Biochemist: The target is an antibiotic biosynthesis monooxygenase from the Terrabacteria group, and the binder is a nanobody, numbered sequentially along its chain.

Target: MGFRRAPLNDLYTHGRWVVKEGAQEKLRAAWQEFAEWTSENVPGAIPGQARLLEDLDDPRVFYSFGPWESLEAIAAWRANPGFQERIGRIREVLDSVETHTLRTVVAR

Starting nanobody: EVQLVESGGGQVETGGSLRLSCQASGSLSIINVMAWFRQRPGKEREFVATISIRRGYTTYGSSVKGRFTISRDNAKSTVYLQMNSLKPEDTAVYYCYAYYGGFGSWGQGTQVTVSS

Predicted complex (target, then binder):
Amino acid sequence: MGFRRAPLNDLYTHGRWVVKEGAQEKLRAAWQEFAEWTSENVPGAIPGQARLLEDLDDPRVFYSFGPWESLEAIAAWRANPGFQERIGRIREVLDSVETHTLRTVVAR
Amino acid sequence: EVQLVESGGGQVETGGSLRLSCQASGSLSIINVMAWFRQRPGKEREFVATISIRRGYTTYGSSVKGRFTISRDNAKSTVYLQMNSLKPEDTAVYYCYAYYGGFGSWGQGTQVTVSS
């Protein structure tokens, strides 16, 4: 068991997070709690693989990626009251957020 | 904020069919995904079906796959749930849900009752 390589058609969620001036640490902390909650409470989240990345060209921009087992799991996650509560708090430190659901079409 | 209004619920005999509608305020173009959930008596709200708005990808919960079909009509800003071969176990309040740019909106729900 253990670690396996992603096959074609793996699913990811993605976010582009633009923080209010000076709110970088607040986003990092809130996103970390959100990712931990997701891993512990949401079926179909693939643990240990979620990332929040800072944009080295724009200090107010962050990107996130997280893999998922199914579209059903993503839909249930986004509809979960825990998701809505946490996203609501995160939005307080954002100027904007843009999210996507992605499928792998090329993998090496 | 997107507002959602469900309709089409009611009482139907086992083996019958119903079509639920969920009309969104404004254009569907700002919505990433619309979904149906249901809450059966004494149970937690559970996933039924989802449709990605731009591409039309659909997914179904295992208990309804093959019997229910989700679809959209962009011109009417409406998503449908066609429910065929209904069983008493499908008795529930059905809720429409829209996810759009990190926000979620729920409809008020519509009751479906399947009698023997």
């Amino acid at each position: 068991m253990g670690f396996r390589r992603a096959p074609l058609n793996d699913l990811y969620t993605h976010g582009r997070w633009v923080v209010k001036e000076g709110a970088q640490e607040k986003l990092r902390a809130a996103w970390q709690e959100f990712a931990e909650w997701t891993s512990e409470n949401v079926p179909g989240a693939i643990p240990g693989q979620a990332r929040l990345l800072e944009d080295l060209d724009d200090p107010r921009v962050f990107y996130s990626f997280g893999p998922w087992e199914s579209l059903e799991a993503i839909a249930a996650w986004r509809a979960n009251p825990g998701f809505q509560e946490r996203i609501g708090r995160i939005r307080e430190v954002l100027d904007s957020v843009e999210t996507h659901t992605l499928r792998t079409v090329v993998a090496r | 904020e997107v507002q959602l209004v469900e309709s089409g619920g009611g009482q139907v005999e086992t083996g019958g069919s119903l079509r639920l509608s969920c009309q969104a305020s404004g254009s569907l173009s700002i919505i990433n995904v619309m979904a149906w959930f249901r809450q059966r008596p004494g149970k937690e709200r559970e996933f039924v079906a989802t449709i990605s708005i731009r591409r039309g990808y659909t997914t179904y919960g295992s208990s309804v796959k093959g019997r229910f079909t989700i679809s959209r009509d962009n011109a009417k800003s409406t998503v449908y749930l066609q429910m065929n071969s209904l069983k008493p176990e499908d008795t529930a309040v059905y809720y429409c849900y829209a996810y759009y740019g990190g926000f979620g909106s729920w409809g008020q729900g519509t009751q479906v009752t399947v009698s023997s």

What is the site like?

Structural biologist: It spans helical target residues from Leu71 to Arg91 and strand residues from Val97 to Arg103. The nanobody's framework covers target Ala75 and Ala79, CDR2 meets target Leu71, and CDR3 reaches target Arg78, Gln84 and Arg91. All structures and binding changes here are computed, not measured.

Biochemist: The first candidate is G104D. Binder Gly104, in CDR3, hydrogen-bonds through its backbone to target Gln84. In the model, does this tighten or loosen the complex?

Structural biologist: It loosens it greatly, leaving no reliable pose. A side chain may be hard to accommodate in this version of the loop. The starting sequence remains the working design.

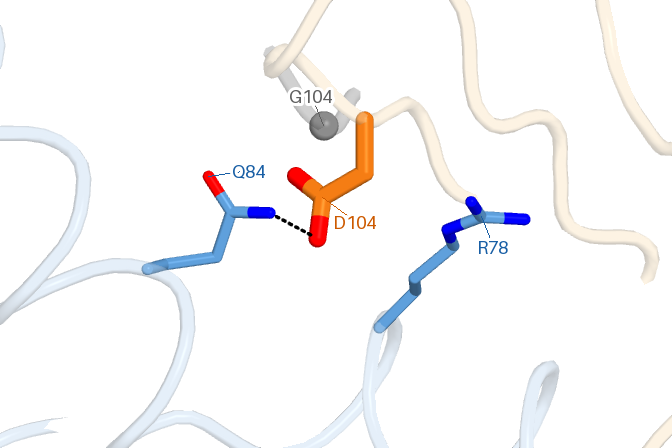
G104D beside target Arg78 and Gln84, with the old residue gray, the new one orange and the target's residues blue. Dashes in these pictures mark polar contacts in a single prediction; some don't hold up in repeat predictions, and the text doesn't count them.

Biochemist: Next is Y57H+T59I+Y99E+G101T. In CDR2, Tyr57 grazes target Arg103 and Thr59 rests on target Leu71. In CDR3, Tyr99 lies against target Arg78 and Phe83 and hydrogen-bonds to target Thr99, while Gly101 skims target Val97 and Thr99. What is the impact on binding strength?

Structural biologist: Predicted strength drops sharply, with no dependable placement. Replacing an aromatic ring with a charge beside target Phe83 could be costly, but the mutations cannot be separated.

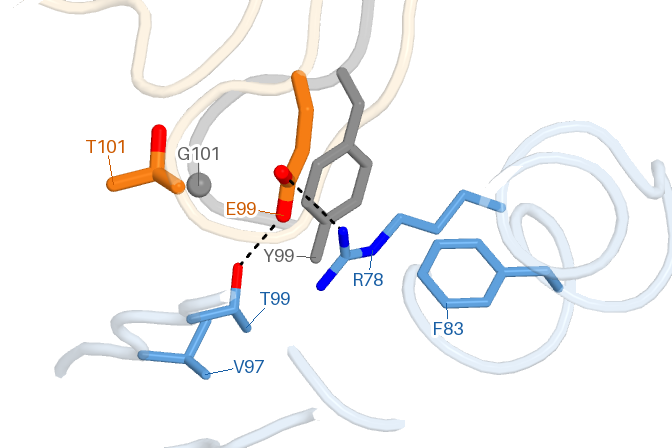
Y99E and G101T with target Arg78, Phe83, Val97 and Thr99.

Biochemist: Y99F+G101K+F103R+G104P revisits three CDR3 positions and replaces binder Phe103, which leans on target Arg91. Harmful or helpful?

Structural biologist: Very harmful, apparently: the model finds no convincing pose. Proline may constrain the loop, and the added positive charges may repel the target's arginines.

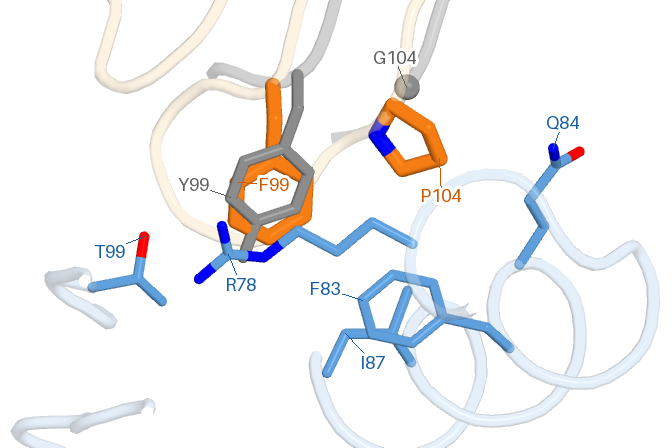
Y99F and G104P with target Arg78, Phe83, Gln84, Ile87 and Thr99.

Biochemist: Does F103R alone, removing that ring from target Arg91, tighten or loosen the modelled complex?

Structural biologist: It loosens it greatly, and the pose is uncertain. Repulsion between the two arginines is a plausible cause.

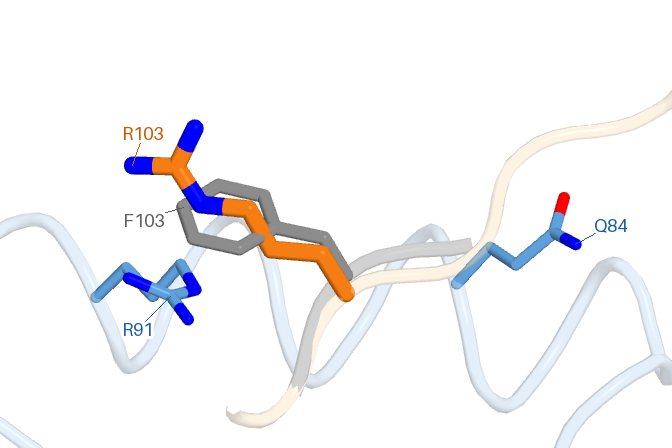
F103R beside target Gln84 and Arg91.

Biochemist: Binder Gly102, in CDR3, makes a backbone hydrogen bond to target Arg91. How does G102I affect binding strength?

Structural biologist: Predicted strength increases, and this becomes the working design. Isoleucine trades that bond for packing against target Ile87, Arg91 and Val97, while binder Gly101 gains a backbone hydrogen bond to target Thr99. The branched side chain probably covers a nonpolar patch that glycine leaves bare.

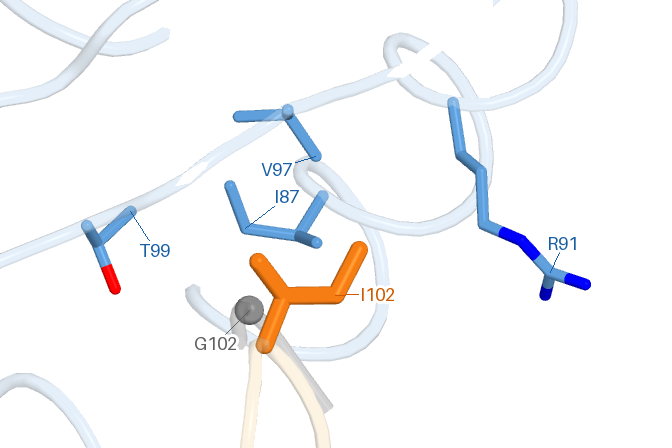
G102I among target Ile87, Arg91, Val97 and Thr99.

Biochemist: G56D+G101K+I102G+F103R removes that isoleucine and changes its neighbours, which meet target Thr99 and Arg91. Binder Gly56, in CDR2, has no lasting contact. Harmful or helpful?

Structural biologist: Very harmful, by prediction, with no trustworthy pose. It undoes the nonpolar packing and includes an arginine already unfavorable alone, though each mutation's share is unknown.

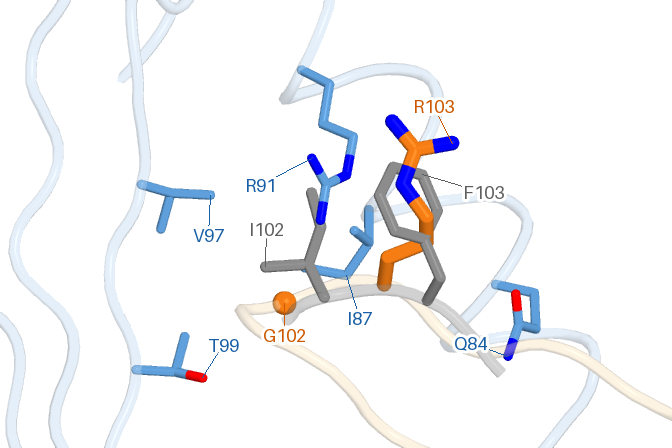
I102G and F103R with target Gln84, Ile87, Arg91, Val97 and Thr99.

Biochemist: I102N puts an amide where isoleucine meets target Ile87, Arg91 and Val97. Is the modelled complex tighter or looser?

Structural biologist: Looser. Asparagine still touches target Ile87 and recovers the backbone bond to target Arg91, but the other packing goes, as does binder Gly101's bond to target Thr99. A polar group of similar size seems a poorer match for this patch.

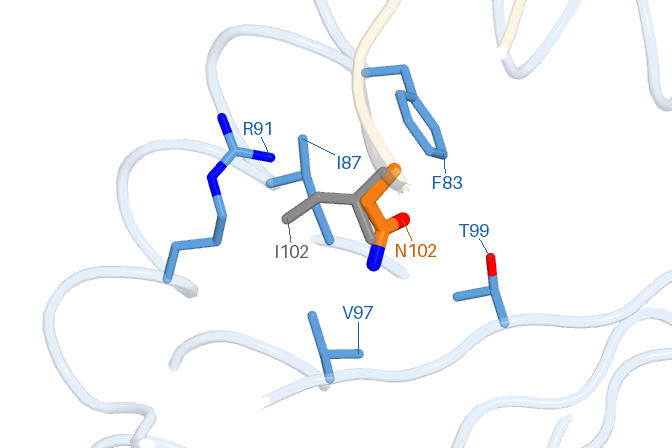
I102N with target Phe83, Ile87, Arg91, Val97 and Thr99.

Biochemist: What does I102D, against the same patch, do to binding strength?

Structural biologist: Computed strength falls steeply, and no clear pose emerges. Even with target Arg91 nearby, stripping water from a carboxylate to set it among nonpolar groups is probably too expensive.

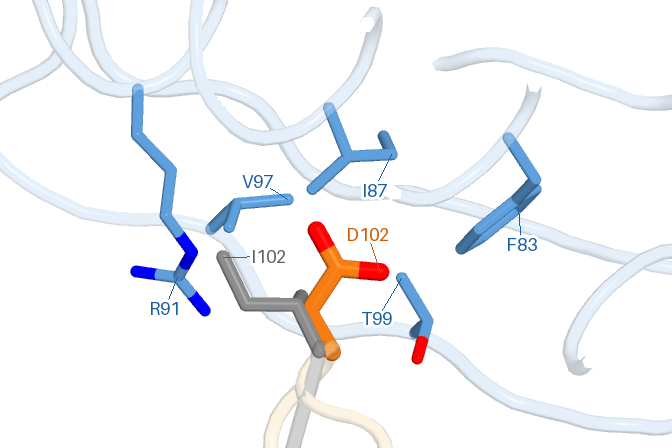
I102D with target Phe83, Ile87, Arg91, Val97 and Thr99.

Biochemist: Back in CDR2, Tyr57 only brushes target Arg103. Is Y57L harmful or helpful?

Structural biologist: Helpful, the model suggests, so it joins G102I in the working design. Leucine settles against target Leu71. That hydrophobic contact apparently outweighs a new close approach between the positive charges of binder Arg55 and target Arg103.

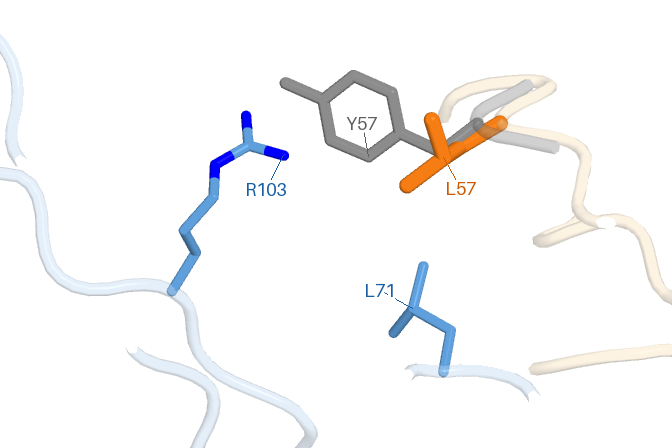
Y57L beside target Leu71 and Arg103.

Biochemist: Consider T59S+G101K+I102L+F103D. The old residues meet the target at Leu71, Thr99, the Ile87 patch and Arg91, respectively. Does the modelled complex tighten or loosen?

Structural biologist: It loosens. Binder Ser59 still touches target Leu71, binder Leu102 reaches target Trp17, Phe83, Ile87, Val97 and Thr99, and target Arg91 gains a backbone bond with binder Lys101 and a salt bridge with binder Asp103. However, binder position 101 loses its bond to target Thr99, and binder Leu57 leaves target Leu71. Those losses may outweigh the attractive new contacts.

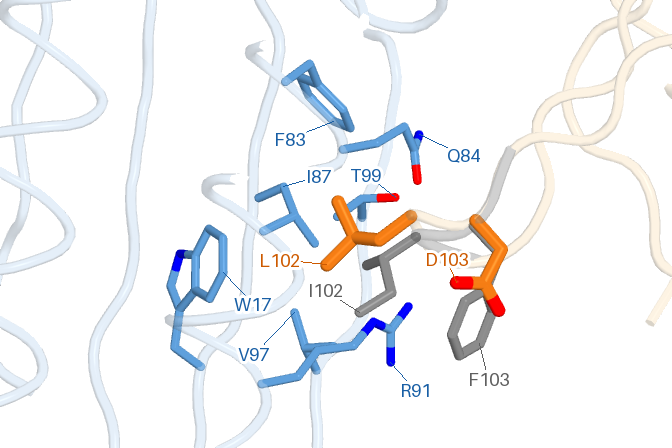
I102L and F103D with target residues including Trp17, Phe83, Ile87 and Arg91.

Biochemist: G104K replaces the glycine whose backbone bonds to target Gln84. What happens to binding strength?

Structural biologist: It is predicted to decrease greatly, without a settled pose. Lysine may crowd the loop, and its charge seems ill suited to a site bearing target Arg78 and Arg91.

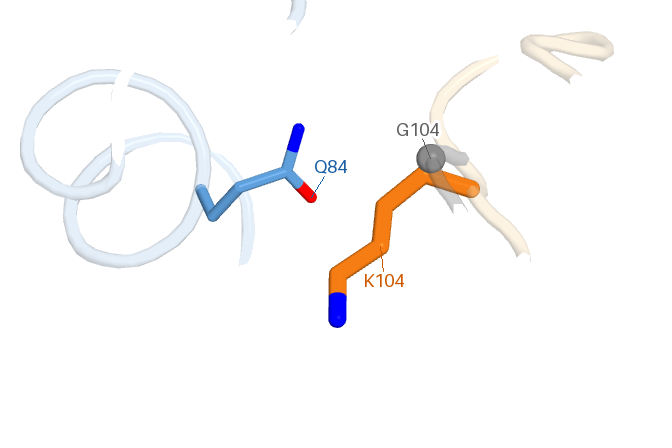
G104K beside target Gln84.

Biochemist: Binder Tyr97, in CDR3, lies against target Arg78 and Ala79 and hydrogen-bonds to that arginine's backbone. Is Y97R harmful or helpful?

Structural biologist: Very harmful, apparently; the model cannot place this candidate reliably. It probably sacrifices both ring packing and the hydrogen bond while bringing like charges together.

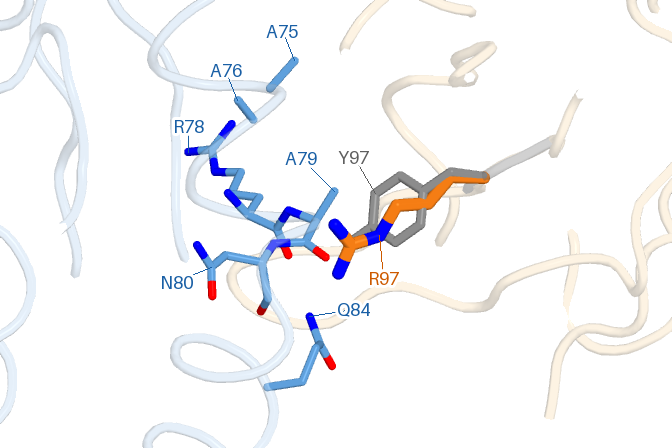
Y97R laid onto the earlier design's pose, near target residues including Arg78, Ala79 and Gln84.

Biochemist: G104Q puts a neutral side chain at the glycine bonded to target Gln84. Tighter or looser in the model?

Structural biologist: Looser. The backbone bond disappears, and glutamine makes only glancing contact with target Arg78, Ala79 and Gln84. It seems to shift the loop while offering little in return.

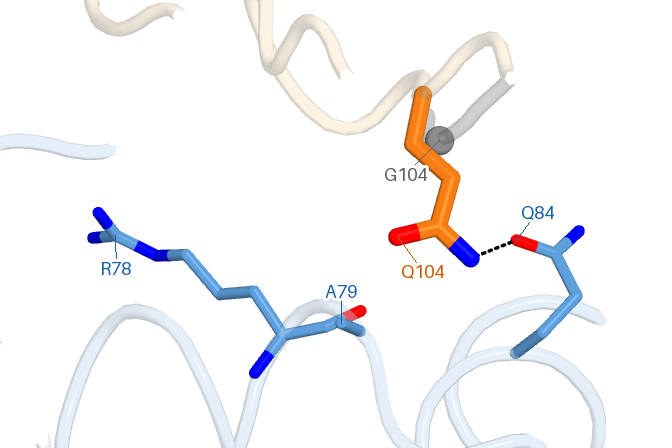
G104Q with target Arg78, Ala79 and Gln84.

Biochemist: L57A shortens the binder leucine resting on target Leu71. What is the impact on binding strength?

Structural biologist: Predicted strength decreases. Alanine holds no steady contact, which suggests that this position needs enough length to reach target Leu71.

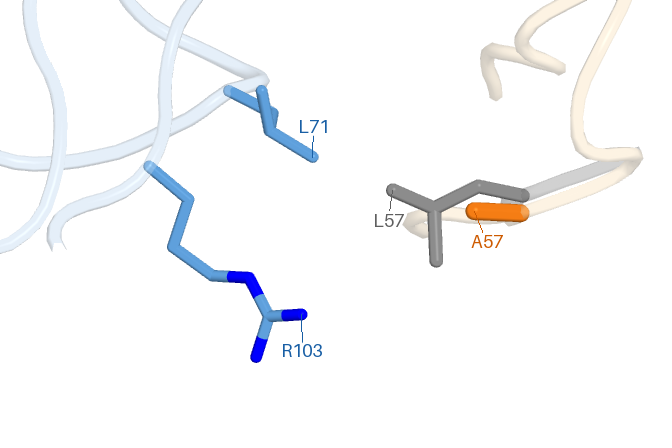
L57A beside target Leu71 and Arg103.

Biochemist: Now S52V+Y99F+F103A+G104D. Binder Ser52, in CDR2, has no stable contact. In CDR3, Tyr99 meets target Arg78, Phe83 and Thr99, Phe103 leans on target Arg91, and Gly104 bonds to target Gln84. Harmful or helpful?

Structural biologist: Helpful, by prediction, and all four enter the working design. Binder Val52 joins the cluster around target Leu71. Binder Phe99 keeps the ring packing without the hydroxyl's bond to target Thr99. Binder Ala103 only skims target Gln84 and Arg91, while binder Asp104 rests against that glutamine without the backbone bond.

Elsewhere, binder Asn32 hydrogen-bonds to target Thr99's backbone, binder Phe37 reaches target Ala75, and binder Ile102's backbone bonds to target Gln84. G104D is very unfavorable alone in the starting design, so context evidently matters. Perhaps a smaller neighbour lets the loop adjust, but no single mutation can take the credit.

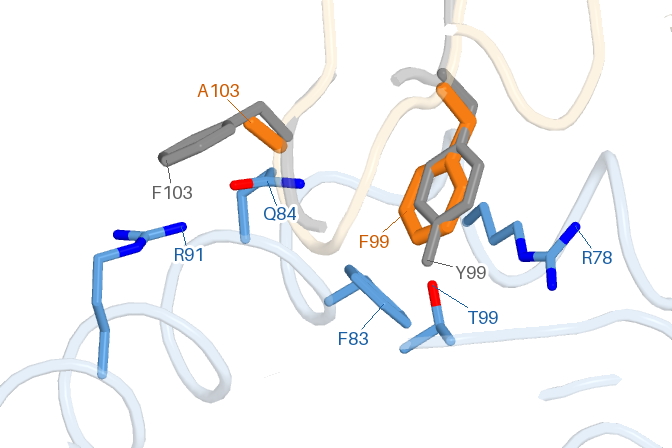
Y99F and F103A with target Arg78, Phe83, Gln84, Arg91 and Thr99.

Biochemist: Y97L replaces the tyrosine that covers target Arg78 and Ala79 and bonds to the backbone there. Does the modelled complex tighten or loosen?

Structural biologist: It loosens. Leucine retains only target Ala79. Binder Asp104 gains a hydrogen bond to target Gln84, but that apparently cannot replace tyrosine's hold on target Arg78.

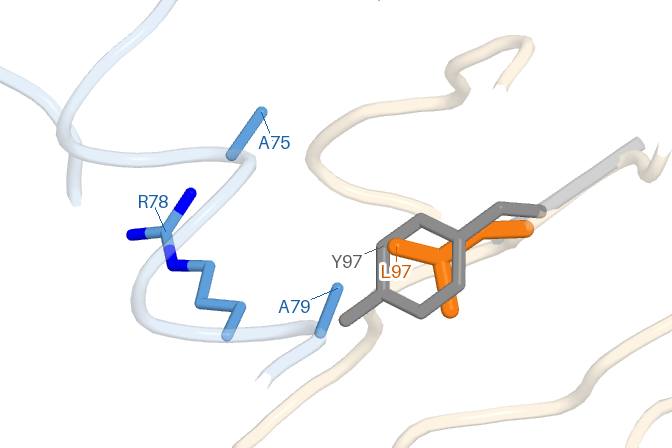
Y97L with target Ala75, Arg78 and Ala79.

Biochemist: L57Q makes the side chain against target Leu71 polar. How does binding strength respond?

Structural biologist: Predicted strength is about the same, so leucine stays. Glutamine still lies against target Leu71 and adds a hydrogen bond to target Arg103, which may just offset the cost of partly burying an amide.

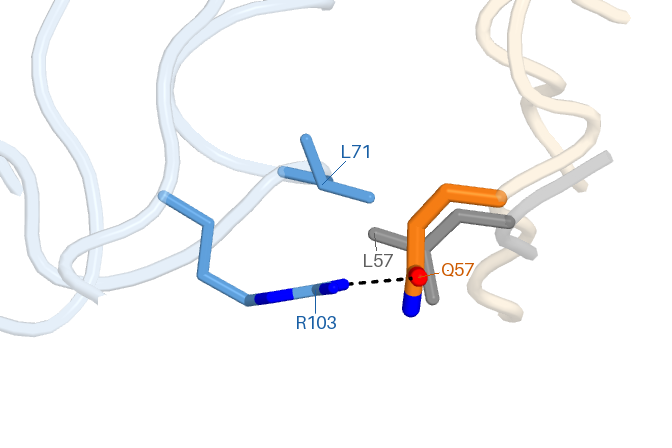
L57Q beside target Leu71 and Arg103.

Biochemist: Which design comes out best overall?

Structural biologist: The one carrying S52V+Y57L+Y99F+G102I+F103A+G104D. It is predicted to bind far better than the start, with a confidently modelled interface.

Final nanobody: EVQLVESGGGQVETGGSLRLSCQASGSLSIINVMAWFRQRPGKEREFVATIVIRRGLTTYGSSVKGRFTISRDNAKSTVYLQMNSLKPEDTAVYYCYAFYGIADSWGQGTQVTVSS

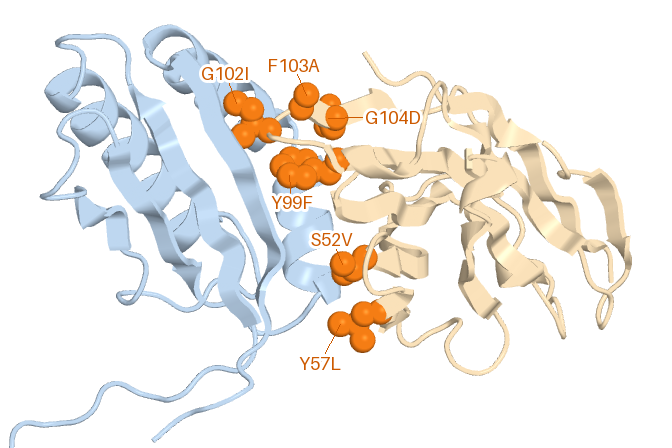
The whole final complex, with the target pale blue, the binder pale orange and side chains that differ from the start as orange spheres.

Biochemist: So what does this target want from a binder?

Structural biologist: The predictions favor covering two nonpolar patches. Target Ile87 and Val97 suit isoleucine at binder position 102. Target Leu71 suits a CDR2 cluster of Thr50, Val52, Thr59 and a medium-length side chain at 57, either leucine or glutamine.

Around target Arg78, they favor aromatic rings: tyrosine at binder 97, which also bonds to the target's backbone, and phenylalanine or tyrosine at binder 99. Framework Phe37, Phe47 and Trp106 cover the helical surface around target Ala75 and Ala79, while CDR3 backbone bonds engage target Gln84 and Thr99.

They disfavor asparagine or aspartate at binder 102, alanine at 57, losing the tyrosine at 97, and positive charge at 97, 103 or 104, near the target's arginines. At binder 104, glycine beats every single mutation tried, and aspartate is favored only together with its accompanying changes.